The target is a DUF4440 domain-containing protein from Massilia. Its binding site is formed by two stretches of beta strand and their adjoining loops, which offer both backbone for hydrogen bonding and hydrophobic side chains.

Target sequence: MDTLKTTLARLGDLHDACLQAIVWDIAAGTLEFRIADIHANLRGLPDYPGLTPASIILREIGELAFDVESGARDQYISEFSVSEAGGVWRAAVFFRSNGKITATYRSADFPDVGFLSLSASVSEAT

Starting minibinder, 74 residues: MKPRVEHIEFDFEKPTMTVTKLYDPNDPTRPISTDDVAEAGRQLKDAFGDHVTVLPPEGKRLRFYVPDVAALRN

Backbone model:
């Protein structure tokens, strides 16, 4: 659980990332966010790793609030953050359109941001 | 079943709902309307009854709340 939180922090909370799809699989109890480029906030900078599509999948969803603007082919994320209180994880995904998705979950699958991202994080810590 | 502005598919043989981007799969460039959003909300309410609260759309925003996702599988 802590690894999604630290991963999101390394990704700048996915600010400016394009969300291509939201897939809520009710039978599986999962909520998937398909992201066009997890490094979108680095585009045009020397450290940009290149276009990196990925998914974040929240599992064992307990509660879901969905407030998303229609009509746009793409949704742009303002912030994707997670927090834990009393053994329950909560995700909040805010869109530039002022839309929001919130959910409770127990576990998540998310991209490995790789050795280079971990190296950068270690450098900042030292 | 007619296309929707939102690609919301209900598979009632397997209790699965896939919610994707709001667009008409037969014409992805078609502007959506408030009526299209209301239709998506009505389909959610028809499928799940009291297990979902569908809020009135604000403009073109689909708004709903499910306090217990596990209950939708019963």
């Amino acid at each position: 659980m802590d690894t999604l939180k630290t991963t999101l922090a390394r990704l700048g909370d996915l600010h400016d990332a394009c969300l291509q799809a939201i897939v809520w699989d009710i039978a599986a109890g999962t909520l998937e966010f398909r992201i066009a480029d997890i490094h979108a906030n680095l585009r045009g900078l020397p450290d940009y790793p290149g276009l990196t599509p990925a998914s974040i999948i929240l599992r064992e969803i307990g509660e879901l609030a969905f407030d998303v603007e229609s009509g746009a082919r793409d949704q742009y994320i303002s912030e994707f953050s997670v927090s834990e209180a009393g053994g329950v994880w909560r995700a909040a995904v805010f869109f530039r359109s002022n839309g929001k998705i919130t959910a409770t979950y127990r576990s998540a699958d998310f991209p490995d941001v790789g050795f280079l991202s971990l190296s950068a994080s270690v450098s900042e810590a030292t | 079943m007619k296309p929707r502005v939102e690609h919301i598919e209900f598979d009632f043989e397997k209790p699965t709902m896939t919610v994707t981007k709001l667009y008409d799969p037969n014409d992805p460039t078609r502007p959506i309307s408030t009526d299209d959003v209301a239709e998506a909300g009505r389909q959610l309410k028809d499928a799940f009854g009291d297990h979902v609260t569908v809020l009135p759309p604000e403009g073109k925003r689909l708004r709903f709340y499910v306090p217990d996702v596990a209950a939708l599988r019963n």

All structures here are computed, and every gain, loss or tie is an estimate rather than a measurement. At the outset, the binder's fourth strand pairs with target Leu64, Phe66 and Val68, while its second strand and helices cover target Trp24 and Ile26. Each step mutates the parent, meaning the best binder so far.

Phenylalanine 48 to serine appears, in the prediction, to impair binding severely. In the parent this ring reaches from the first helix to target Ile26. The mutant has no reliable pose, but a small polar serine plausibly leaves that greasy patch uncovered.

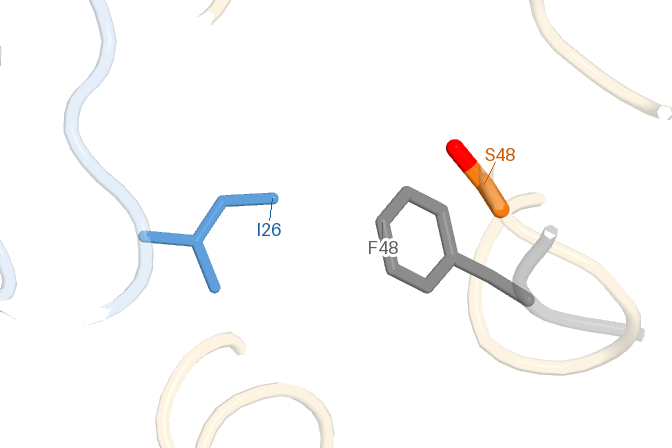
Phenylalanine 48 to serine beside target Ile26, with the old side chain gray, the new one orange and the target blue. Dashes in these pictures mark polar contacts in a single prediction; the text counts only contacts that most of the models share.

With valine 19 to isoleucine and phenylalanine 64 to asparagine, affinity is expected to fall sharply. Binder Val19 rests on target Phe66, and binder Phe64 lies against target Trp24, Leu64 and Phe66. The mutant cannot be placed with confidence. An amide in that hydrophobic cluster is the likelier culprit, though the mutations are not separated.

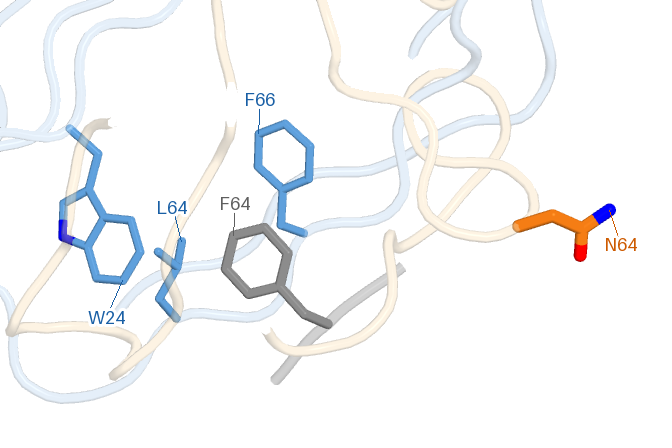
Phenylalanine 64 to asparagine, laid onto the parent's pose, with target Trp24, Leu64 and Phe66.

The computed effect of leucine 72 to methionine with arginine 73 to lysine is about neutral, so the parent stays. Both sit in the second helix. Methionine keeps leucine's contacts with target Trp24 and Ile26. Lysine still lies on target Ile26 and Ala27, adding a hydrogen bond to the latter's backbone without evident net benefit.

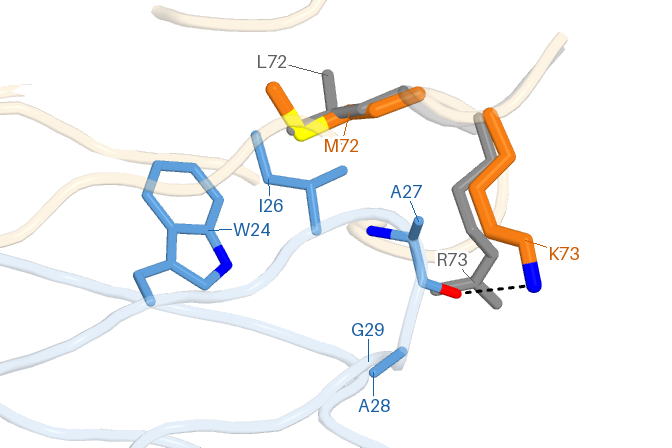
Leucine 72 to methionine and arginine 73 to lysine, near target Trp24, Ile26 and Ala27.

Introducing leucine 62 to alanine and aspartate 68 to asparagine greatly lowers predicted affinity. Binder Leu62, on the fourth strand, leans on target Phe66, whereas binder Asp68 only grazes target Gly62 from a loop. Lost hydrophobic bulk is a reasonable guess, with no trustworthy pose to check it against.

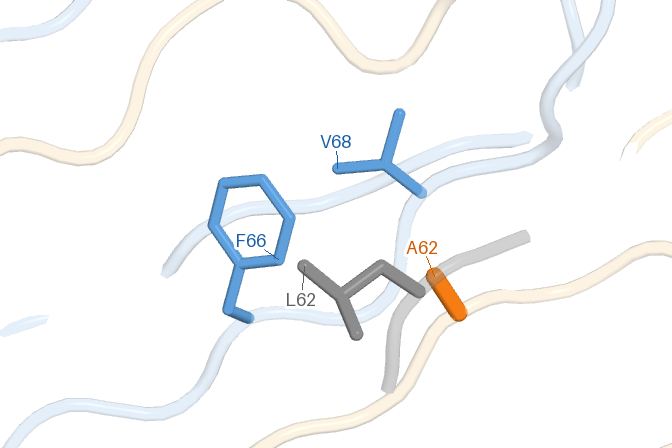
Leucine 62 to alanine, with target Phe66 and Val68.

With arginine 63 to lysine applied, modelled binding is roughly maintained, and the parent is kept. This fourth-strand residue still touches target Asp67 but loses its salt bridge to it, which suggests that the bridge contributes little.

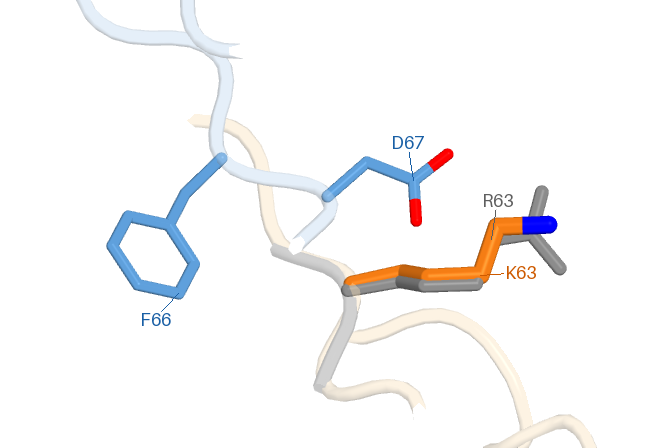
Arginine 63 to lysine, with target Phe66 and Asp67.

Leucine 62 to phenylalanine appears to impair predicted binding badly. The leucine meets target Phe66 while its backbone pairs with target Val68, and no convincing pose survives the swap. Taken with the alanine variant, this hints that shape matters here as well as hydrophobicity.

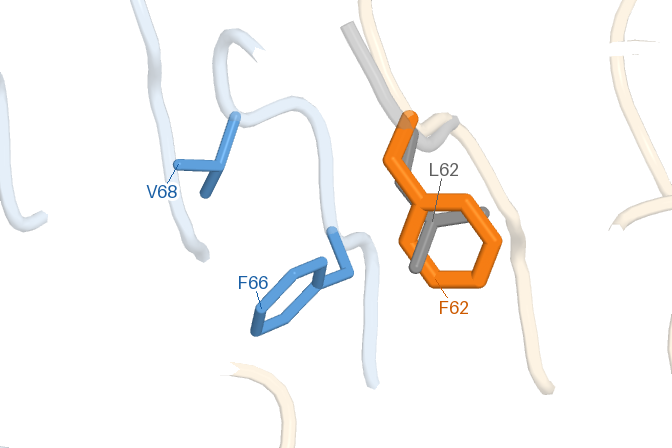
Leucine 62 to phenylalanine, with target Phe66 and Val68.

On changing threonine 16 to isoleucine, affinity is expected to decrease. Either side chain lies against target Asp25 from the second strand, so the contacts do not explain the loss. Perhaps a hydroxyl makes a better neighbour for a carboxylate.

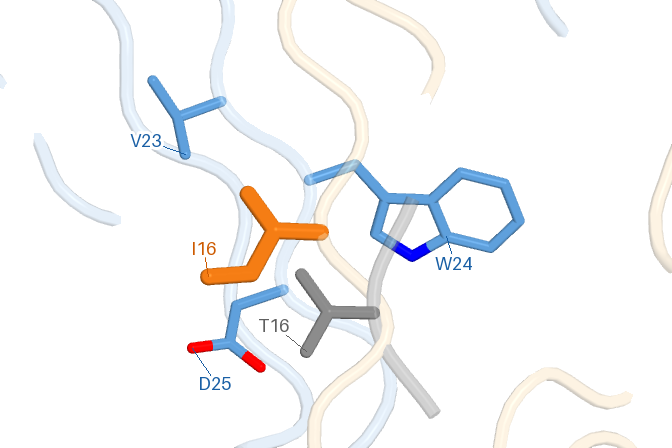
Threonine 16 to isoleucine, the old binder laid onto the new pose, with target Val23, Trp24 and Asp25.

Judged against the parent, valine 66 to tyrosine with leucine 72 to valine brings a large reduction in computed binding. Both original residues touch target Trp24, and the leucine also reaches target Ile26. Tyrosine may crowd the tryptophan while valine falls short of it, but the mutant's placement is uncertain.

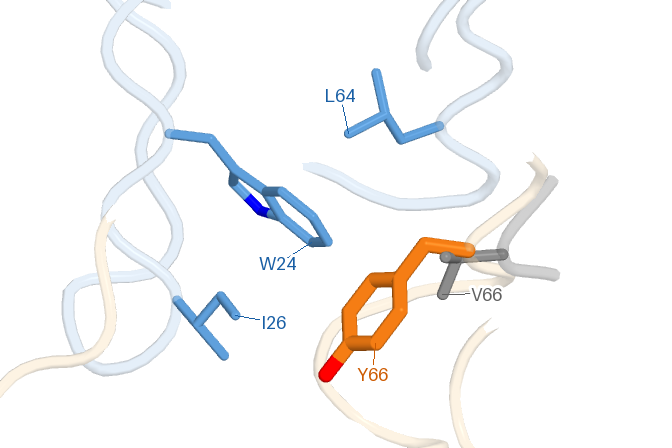
Valine 66 to tyrosine, with target Trp24, Ile26 and Leu64.

Introducing histidine 7 to asparagine and aspartate 27 to alanine raises predicted affinity, giving a new parent. Neither original residue has a lasting target contact. The asparagine, on the first strand, just brushes target Val23, Trp24 and Asp25, and the loop alanine stays clear.

The pose shifts, however. Binder Glu6 and Ile8 now pair their backbones with target Ile26 and Trp24 respectively, and Ile8 also rests on that tryptophan. On the second strand, binder Met17, Val19 and Leu22 let go of target Trp24, Phe66 and Ser70. The new strand pairing probably explains the gain, though neither mutation can be credited alone.

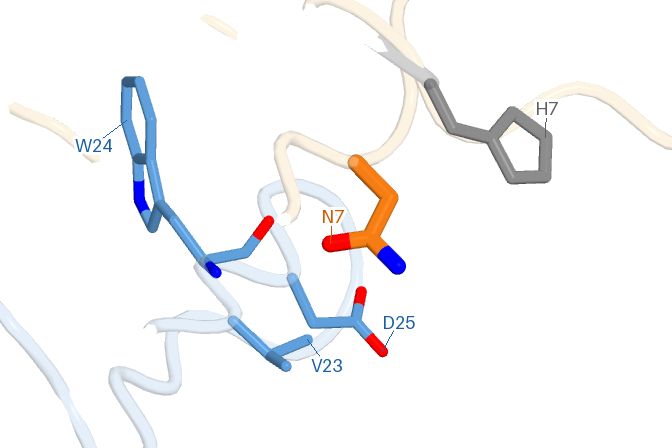
Histidine 7 to asparagine, the old binder laid onto the new pose, with target Val23, Trp24 and Asp25.

With aspartate 35 to threonine, modelled binding is enhanced, and the mutation is carried forward. This loop position holds no steady contact before or after. Elsewhere, binder Phe10 settles on target Ile22, binder Phe12 on target Ser70, and binder Pro15 on target Ala72. The effect looks indirect, perhaps through loop shape or the removal of charge facing an acidic target.

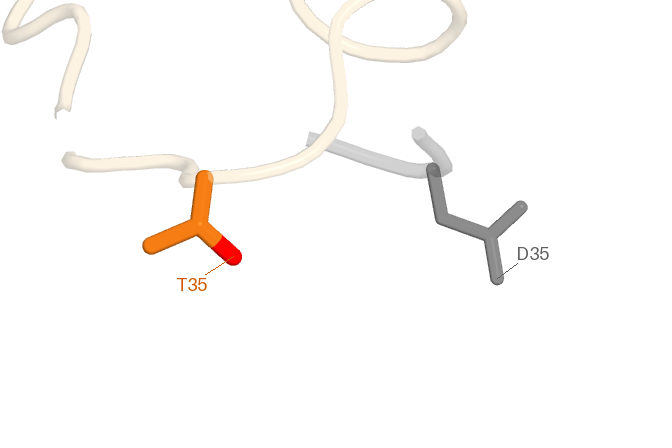
Aspartate 35 to threonine, the old binder laid onto the new pose, with no target residue close enough to draw.

Lysine 60 to leucine appears to weaken binding in the model. The loop lysine makes backbone hydrogen bonds with target Ser70 and Gly71 and lies along target Gly71 and Ala72. Leucine engages only the serine, so a branched side chain may follow this target loop less well than a long, flexible one.

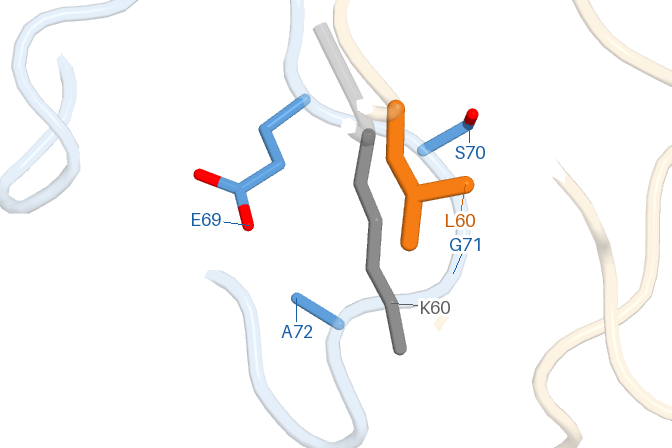
Lysine 60 to leucine, with target Ser70, Gly71 and Ala72.

Given asparagine 7 to glycine and phenylalanine 10 to glutamine, predicted affinity drops. Binder residue 10 keeps its backbone pairing with target Ile22, but trades packing against target Ile22 and Phe66 for hydrogen bonds and contact with target Ser70. Those bonds may not repay the lost burial, and glycine, still at the fringe of the interface, may loosen the first strand.

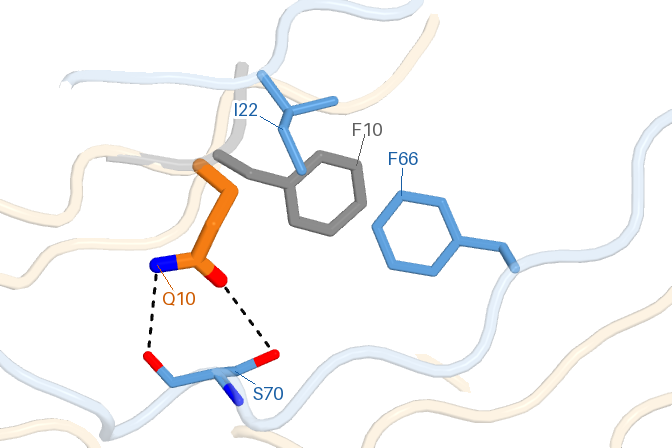
Phenylalanine 10 to glutamine, with target Ile22, Phe66 and Ser70.

The computed effect of aspartate 68 to glutamate with valine 69 to leucine is a steep reduction in binding. The aspartate is peripheral, but the valine, in the second helix, nestles against target Trp24, Ile61 and Gly62 and bonds to the glycine's backbone. Leucine may be too long for that niche, although no dependable pose shows it.

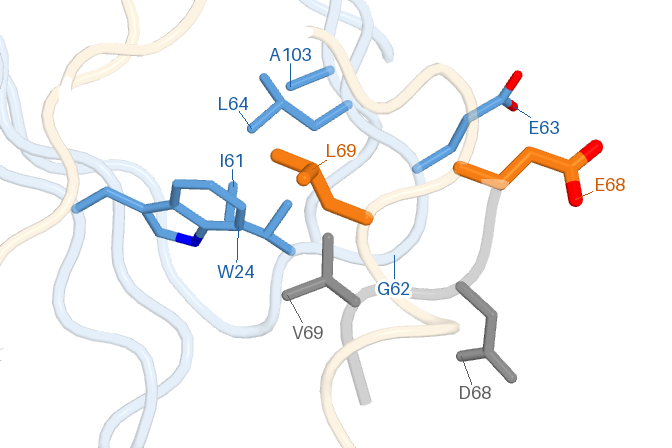
Aspartate 68 to glutamate and valine 69 to leucine, laid onto the parent's pose, near target Trp24, Ile61 and Gly62.

Introducing phenylalanine 64 to isoleucine and tyrosine 65 to phenylalanine lowers predicted affinity. The isoleucine holds on to target Phe66 but no longer reaches target Trp24 or Leu64. Binder residue 65 still covers target Glu63 and Ala65, but without its hydroxyl it loses the hydrogen bond to the glutamate. Either loss could matter.

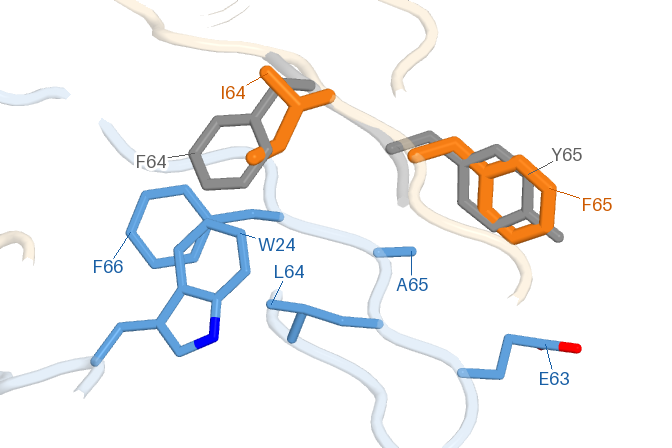
Phenylalanine 64 to isoleucine and tyrosine 65 to phenylalanine, with target Trp24 and Glu63 through Phe66.

With lysine 14 to serine applied, modelled binding is reduced. The loop lysine only skims target Arg73, and serine makes no lasting contact. Its neighbours suffer, though: binder Phe12 leaves target Ser70, and binder Pro15 leaves target Ala72 and Arg73. The lysine may help position this loop.

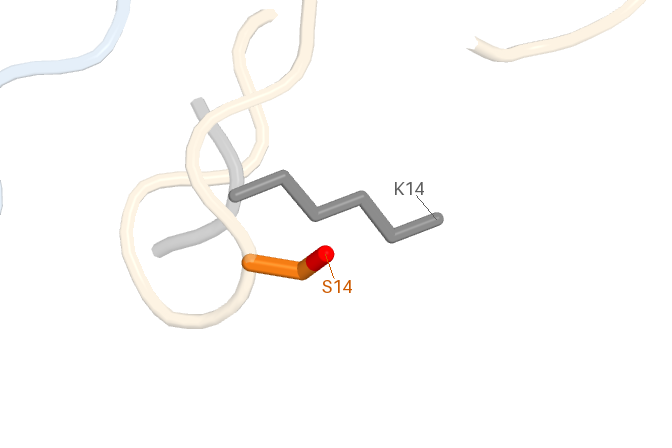
Lysine 14 to serine, with no target residue close enough to draw.

Proline 15 to alanine with leucine 55 to glutamate appears to improve predicted binding, and both pass into the parent. Alanine lies on target Gly71, Ala72 and Arg73 just as proline does, and binder loop position 55 stays off the interface. The contacts offer no explanation, though a freer backbone or a more polar surface could help.

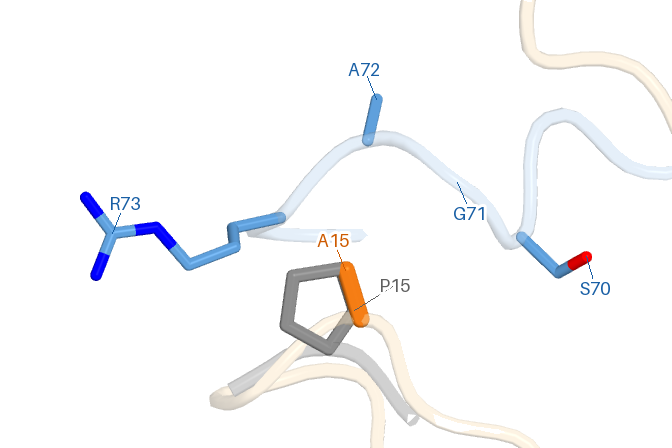
Proline 15 to alanine, with target Ser70 through Arg73.

With valine 5 to glutamate and leucine 72 to methionine, affinity is expected to decrease greatly. Methionine preserves the contacts with target Trp24 and Ile26, while glutamate gives up the first-strand valine's light touch on that isoleucine. Binder Phe12 also loses its hold on target Ser70 and Asp74. Suspicion falls on the new charge, since methionine is tolerated in the earlier step, but that involves another partner mutation and another pose.

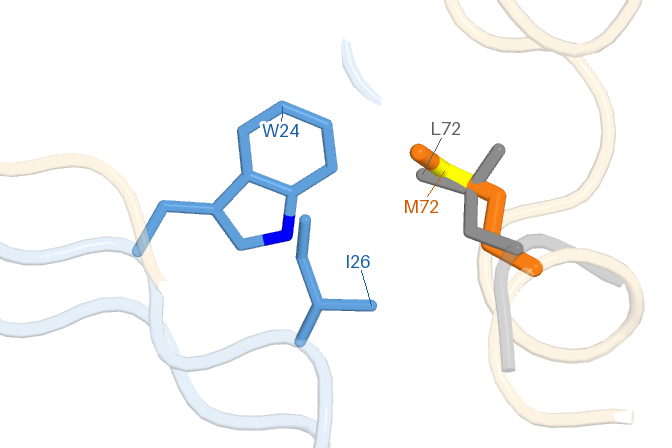
Leucine 72 to methionine, with target Trp24 and Ile26.

The best design carries histidine 7 to asparagine, proline 15 to alanine, aspartate 27 to alanine, aspartate 35 to threonine and leucine 55 to glutamate. It is predicted to bind far better than the start, with a confidently modelled interface.

Final sequence: MKPRVENIEFDFEKATMTVTKLYDPNAPTRPISTTDVAEAGRQLKDAFGDHVTVEPPEGKRLRFYVPDVAALRN

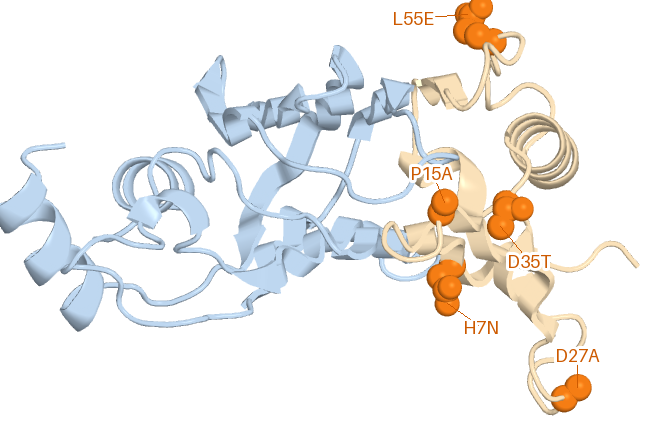
The final complex, target pale blue and binder pale orange, with side chains that differ from the start as orange spheres.

The predictions favor a binder that pairs with both target strands: binder residues 6, 8, 10 and 12 along target Ile26 to Gln20, and binder residues 62, 64 and 66 along target Val68 to Leu64. They favor closely fitted hydrophobic side chains over target Ile22, Trp24, Ile26 and Phe66, with phenylalanines at binder positions 10, 48 and 64 and the binder's aliphatic Ile8, Leu62, Val69 and Leu72. Around the rim, binder Phe12, Lys14, Lys60 and Tyr65 are worth keeping, while position 63 accepts arginine or lysine.

They disfavor polar replacements in the hydrophobic cluster, resizing its members and probably a charge at binder position 5, though much of that evidence comes from paired mutations. The predicted gains come from mutations at the edge of the interface or away from it, with the core side chains left alone.